The target is a YdhG-like domain-containing protein, or possibly one domain of it. Its site spans several strands, neighboring loops, the edge of a helix and the N-terminus.

Target sequence: MFTKKGDAAVLAKLRAMPAPYDGIGERLHAIIRENAPGLEPVVRWGLPFYVGGGEDVCYIKPGDTYVAFGFGETVNPAFEEGASMHPIVWNVTALDAETEARIAALVAKAVA

Starting minibinder, 92 residues: SEEERIARKVERAYDLLIMGTKEQRRAFLRSLSDEEAGRVLRGLVIYVAILDEGEEEPSDEEVLRAGEEVAQEYFGMSAEESRAILERVLSR

All structures and binding outcomes here are computed, and none is measured at the bench. At the start, binder helices 1, 3 and 4 gather around target Trp45. Helix 1 also reaches target Leu47, Tyr59 and Val89, while helix 3 meets target Met1, Phe2, Lys13 and Gly46.

Applied to the starting design, P58V is predicted to disfavor binding. Neither proline nor valine holds a contact with the target from this binder loop, but binder Leu51 loses its packing against target Trp45. Proline's rigidity may help position the adjoining helix.

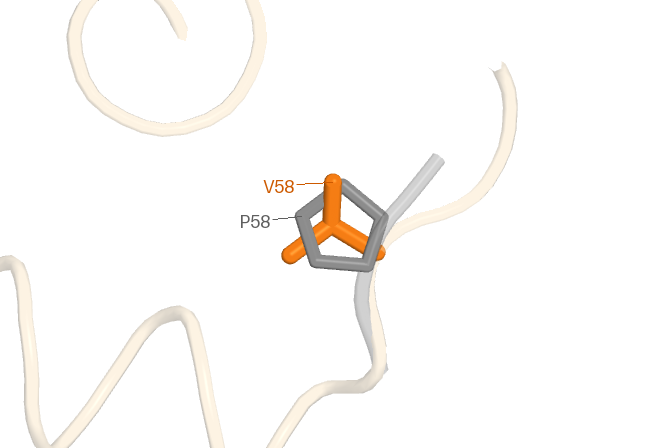
P58V, with no target residue near enough to draw; close-ups show old side chains in gray, new ones in orange and target residues in blue. These views use one predicted model apiece and draw its polar contacts as dashes; some don't hold up in repeat predictions, and the text doesn't count them.

The candidate carrying I18Y, K22H and E69M is predicted to associate about as readily as the running best. On binder helix 1, Tyr18 keeps target Leu47 and Tyr59, adds Phe49 and Lys61, and gives up Trp45. Binder His22 only grazes target Glu73, as lysine did, and Met69 loses glutamate's faint touch on target Met1. Gains and losses may cancel, and the starting design stays.

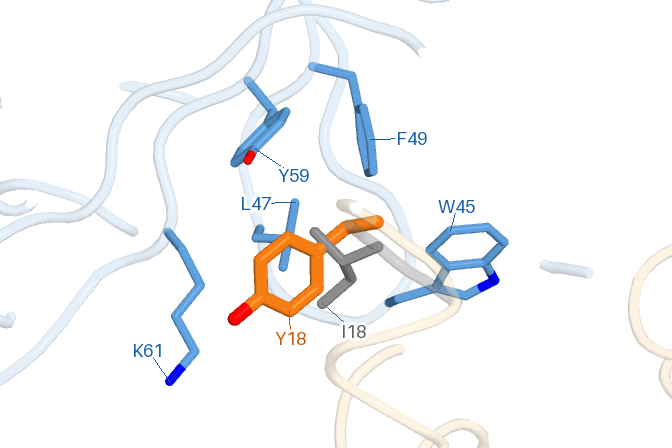
I18Y beside target Trp45, Leu47, Phe49, Tyr59 and Lys61.

Checked in silico, M19H looks like a downgrade. On binder helix 1, methionine lay against target Val89, whereas histidine packs against and hydrogen-bonds to target Tyr59. Binder Val48 also trades target Met1 for Phe2, which binder Ala66 now touches too. A flexible, nonpolar chain probably suits this patch better than a polar ring.

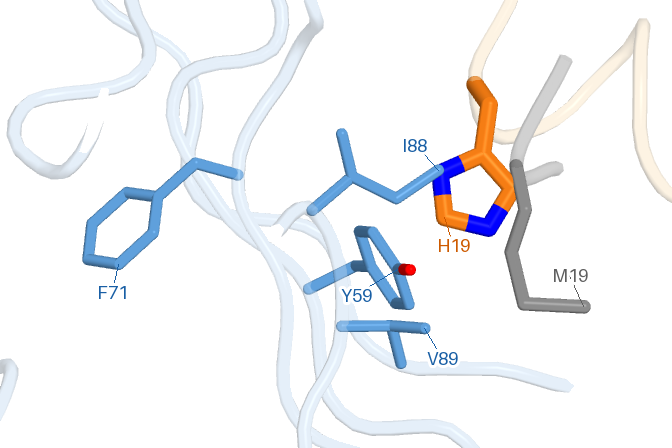
M19H among target Tyr59, Phe71, Ile88 and Val89.

On the running best, E69L is expected to weaken binding. Glu69, on binder helix 4, only brushes target Met1, yet the leucine variant has no reliable placement on the target. So faint a contact does not explain this, especially as methionine was tolerated here alongside other substitutions.

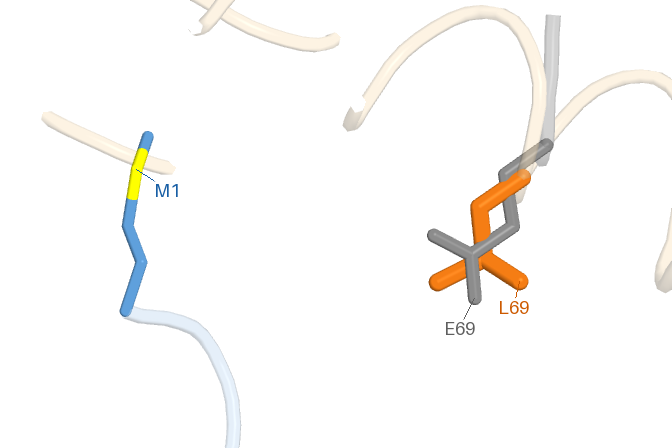
E69L near target Met1.

With Y47L and D52Q on helix 3, the binder is predicted to associate more readily. Binder position 47 has no lasting target contact before or after. Asp52 hydrogen-bonded to the backbone of target Trp45 and Gly46; Gln52 keeps both bonds and adds the backbone of Phe2 and Val43. It also packs against target Phe2, Val43 and Arg44, though no longer Trp45. Binder Val48 and Ala66 settle against target Phe2, while Val48 leaves Met1 and Leu51 leaves Trp45.

A longer, neutral amide can both donate and accept hydrogen bonds, which plausibly suits this exposed backbone, although neither substitution is tested alone. The pair becomes the running best.

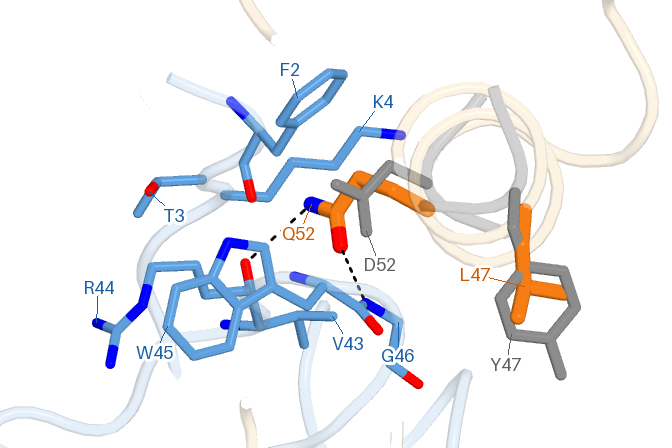
D52Q and Y47L, with target Phe2, Val43, Arg44, Trp45 and Gly46.

In silico, K22E with L51I looks like a large downgrade. No dependable pose emerges. Binder Lys22, on helix 2, sat beside target Glu73, so a glutamate there could be repelled. Binder Leu51 hydrogen-bonded through its backbone to target Lys13, and beta-branched isoleucine might distort that stretch of helix 3. Either could be responsible.

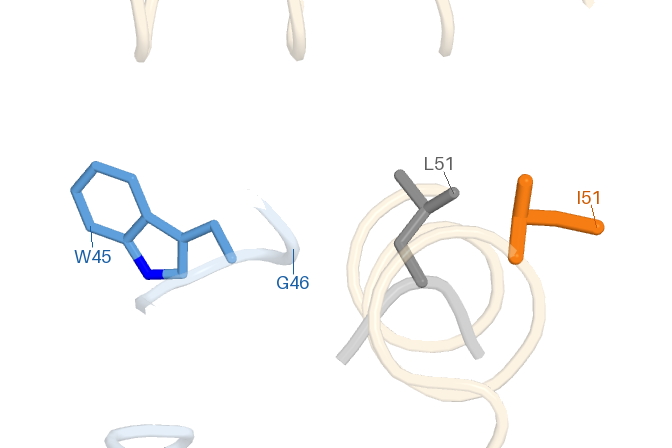
L51I laid onto the earlier design's pose, beside target Trp45 and Gly46.

Applied to the running best, V70A is predicted to disfavor binding. Val70, on binder helix 4, had no persistent target contact. Alanine grazes target Met1, and binder Glu69 gains a hydrogen bond to that residue's backbone. These additions do not explain the loss; the smaller side chain may leave the binder less well packed.

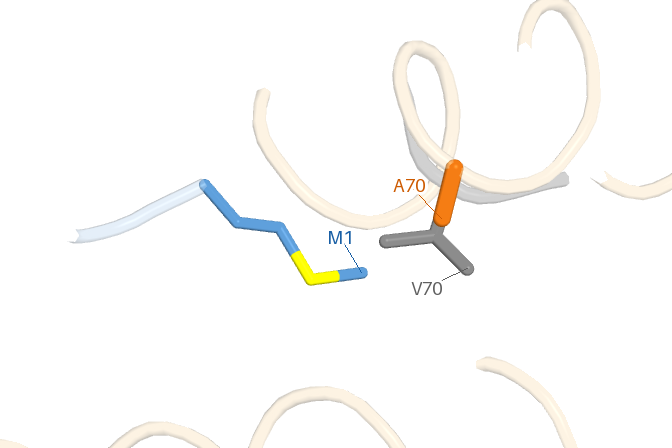
V70A near target Met1.

The L17I, M19V and E69L candidate is expected to associate far less readily than the running best. It cannot be placed with confidence. Binder Leu17 rested on target Trp45, and Met19 by now spanned target Tyr59 and Val89. Two beta-branched replacements could cost helix 1 both reach and stability, but E69L already unsettled the pose alone, so the cause remains open.

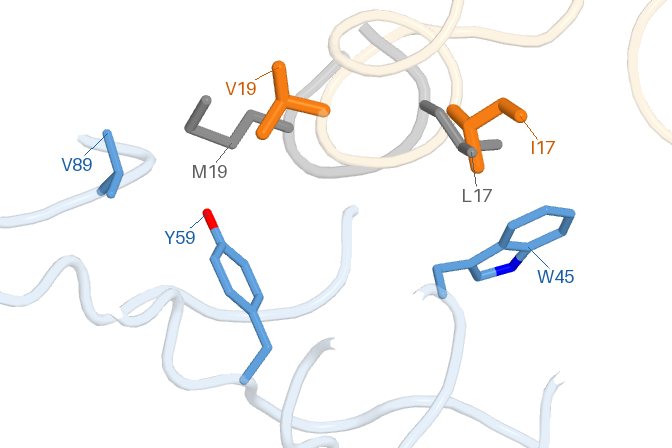
M19V and L17I facing target Trp45, Tyr59 and Val89.

Checked computationally, D34E, I46R and V48L together look like a step down. All lie on binder helix 3. Positions 34 and 46 make no sustained target contact in either form, and Leu48 meets target Phe2 and Trp45 just as valine did. The contacts offer no explanation, though leucine's shape or the new charge at 46 could matter.

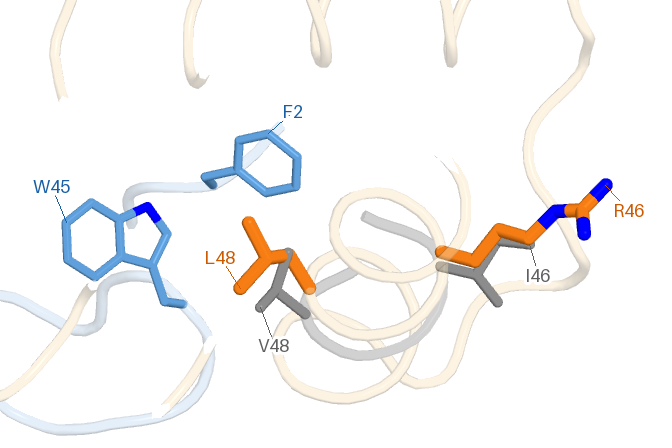
V48L and I46R, with target Phe2 and Trp45.

Added to the running best, Y14R, A49E and Q52K are predicted to disfavor binding strongly. The complex has no trustworthy pose. Binder Tyr14 and Gln52 both hydrogen-bonded to the target backbone around Trp45, and Ala49 lightly touched target Phe2. Three new charges probably fit poorly among these backbone groups and aromatic rings, but their effects cannot be separated.

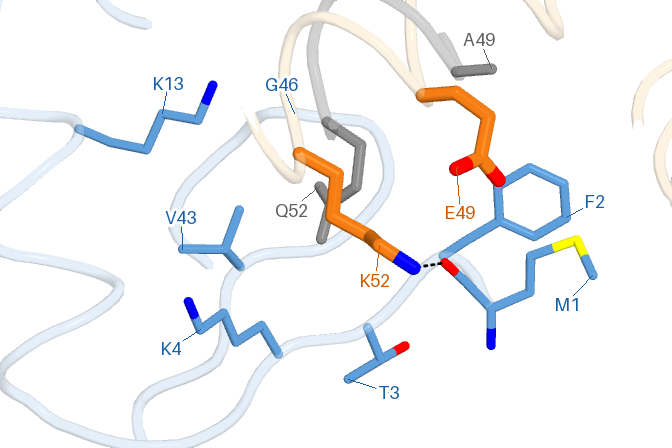
Q52K and A49E near target Met1, Phe2, Lys4, Val43 and Gly46.

The variant with D15F, L17I and L51Q is modelled as associating much less readily than the running best. Its placement is again uncertain. Binder Asp15 lay near target Lys61, whose charge phenylalanine cannot complement. Binder Leu17 packed against target Trp45, and Leu51 offered its backbone to target Lys13. Both leucines were also replaced in earlier candidates that fared poorly, which casts suspicion on those changes without isolating either.

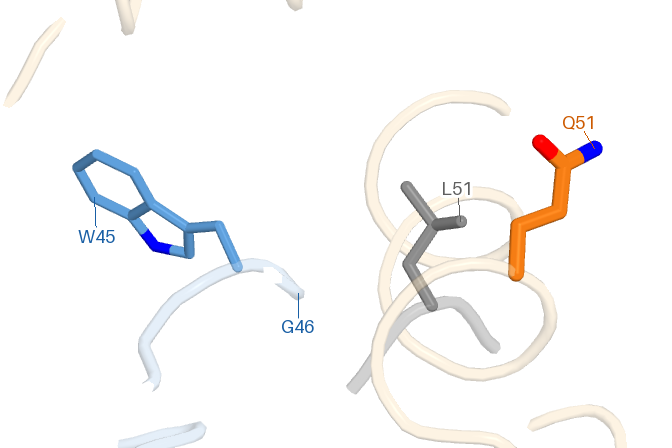
L51Q laid onto the earlier design's pose, next to target Trp45 and Gly46.

In silico, A49G looks like a downgrade. Alanine and glycine both just skim target Phe2, so the contacts reveal little. Glycine's flexibility may loosen binder helix 3, which presents Gln52 to the target.

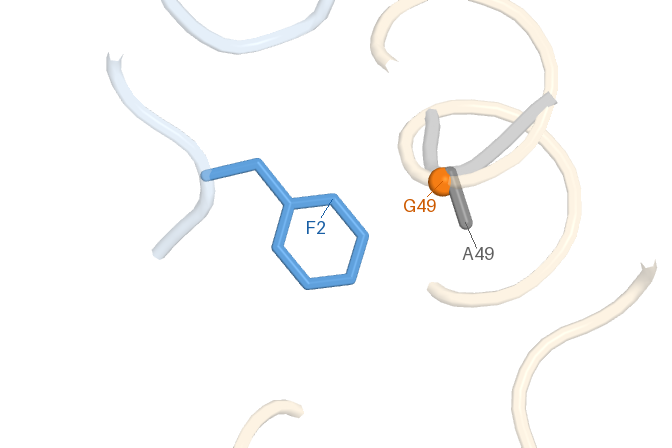
A49G beside target Phe2.

Applied to the running best, Y74F is predicted to weaken binding. Both rings pack against target Trp45 from binder helix 4. Only the hydroxyl is removed, which suggests it has a role, perhaps within the binder, that the target contacts do not reveal.

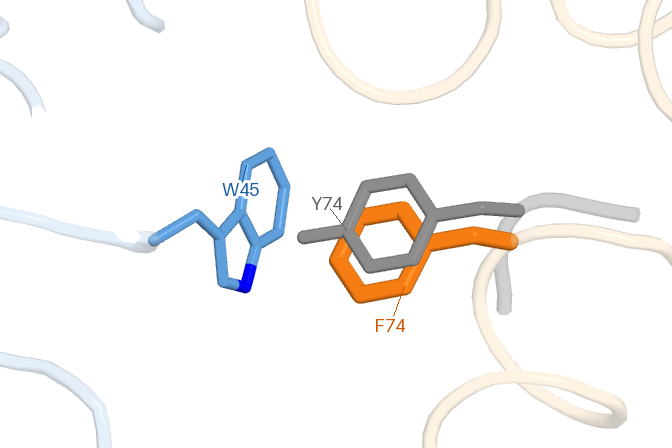
Y74F against target Trp45.

The Q52H candidate is predicted to associate far less readily than the running best. Glutamine's hydrogen bonds to the backbone of target Phe2, Val43, Trp45 and Gly46 all vanish, along with its packing. Binder His52 instead takes over Leu51's backbone bond to target Lys13, and binder Met19 leaves target Val89, suggesting a shifted pose.

Salt bridges from binder Asp15 and Glu53 to target Lys61 and Lys4, respectively, do not compensate, nor does binder Val45 packing on target Phe2. The rigid ring probably cannot reproduce the amide's geometry.

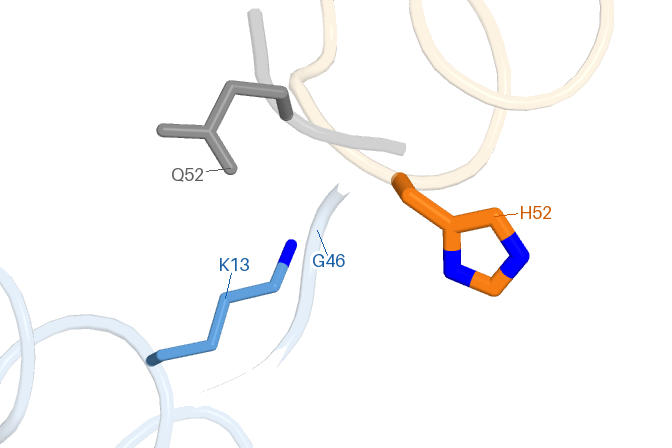
Q52H with target Lys13 and Gly46, the old binder laid onto the new pose.

Checked in silico, V48I looks like an upgrade. This residue on binder helix 3 packs against target Phe2 and Trp45 before and after. Isoleucine retains valine's beta branch and adds a carbon, plausibly filling the space by the rings more snugly. Leucine lacks that branch, though its earlier setback came with other substitutions. V48I joins the running best.

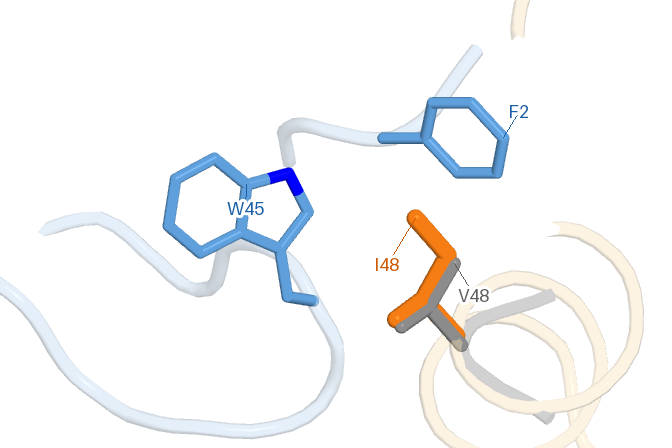
V48I beside target Phe2 and Trp45.

Applied to the running best, E62A, A66Y and V70I are predicted to favor binding. All sit on binder helix 4. Ala66 touched target Phe2, whereas Tyr66 packs against target Met1, offering its nonpolar side chain a broad ring. Positions 62 and 70 stay without lasting target contacts. Ile70 may firm up the binder, consistent with the loss on shrinking it to alanine. No single substitution can be credited, and all three are carried forward.

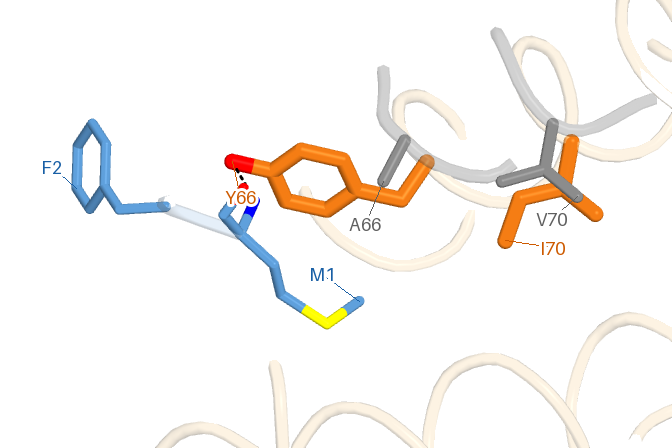
A66Y and V70I near target Met1 and Phe2.

The Y14S variant is expected to associate far less readily than the running best. From binder helix 1, Tyr14 hydrogen-bonded to the backbone of target Trp45 and packed against Lys61. Serine does neither, apparently too short to deliver its hydroxyl. Binder Lys22 also loses its backbone hydrogen bond to target Glu73, and Gln52 shifts its packing from target Arg44 to Gly46.

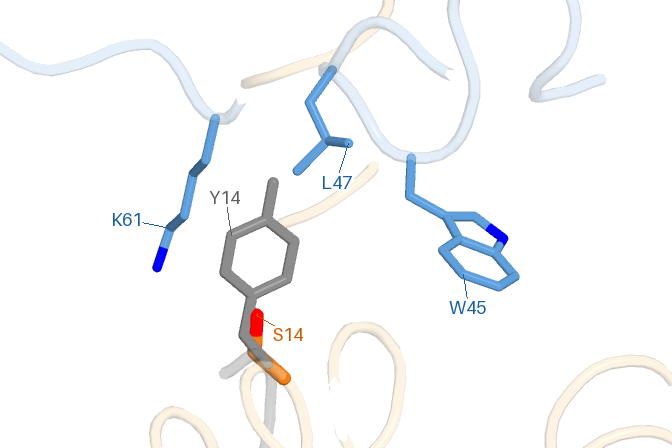
Y14S with target Trp45, Leu47 and Lys61.

The best design overall carries Y47L, V48I, D52Q, E62A, A66Y and V70I. It is predicted to bind far better than the start, with a confidently modelled interface.

Final sequence: SEEERIARKVERAYDLLIMGTKEQRRAFLRSLSDEEAGRVLRGLVILIAILQEGEEEPSDEAVLRYGEEIAQEYFGMSAEESRAILERVLSR

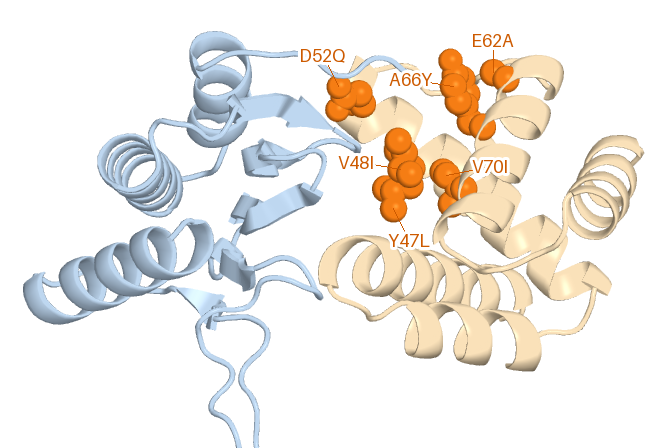
The final complex, with the target in pale blue, the binder in pale orange and side chains that differ from the start as orange spheres.

The predictions favor a binder that satisfies the target's exposed backbone and surrounds Trp45 with nonpolar surface. Binder Gln52 supplies a neutral amide for the backbone of target Phe2, Val43, Trp45 and Gly46, and Tyr14 supplies a long-reaching hydroxyl for that of Trp45. Binder Leu17, Ile48 and Tyr74 enclose the tryptophan, while Ile48 and Tyr66 cover target Met1. Hydrophobic Ile18 and flexible Met19 together cover target Leu47, Tyr59, Lys61 and Val89.

At the modelled rim, binder Asp15, Arg25 and Glu53 pair with the opposite charges of target Lys61, Glu73 and Lys4, and the backbones of binder Lys22 and Leu51 bond to target Glu73 and Lys13.

In the binder, the predictions argue most strongly against histidine at 52 and serine at 14. They also disfavor histidine at 19, glycine at 49, valine at 58, leucine at 69, alanine at 70 and removing the hydroxyl of Tyr74. With less certainty, they favor keeping Leu17 and Leu51 and avoiding new charges around target Phe2 and Trp45.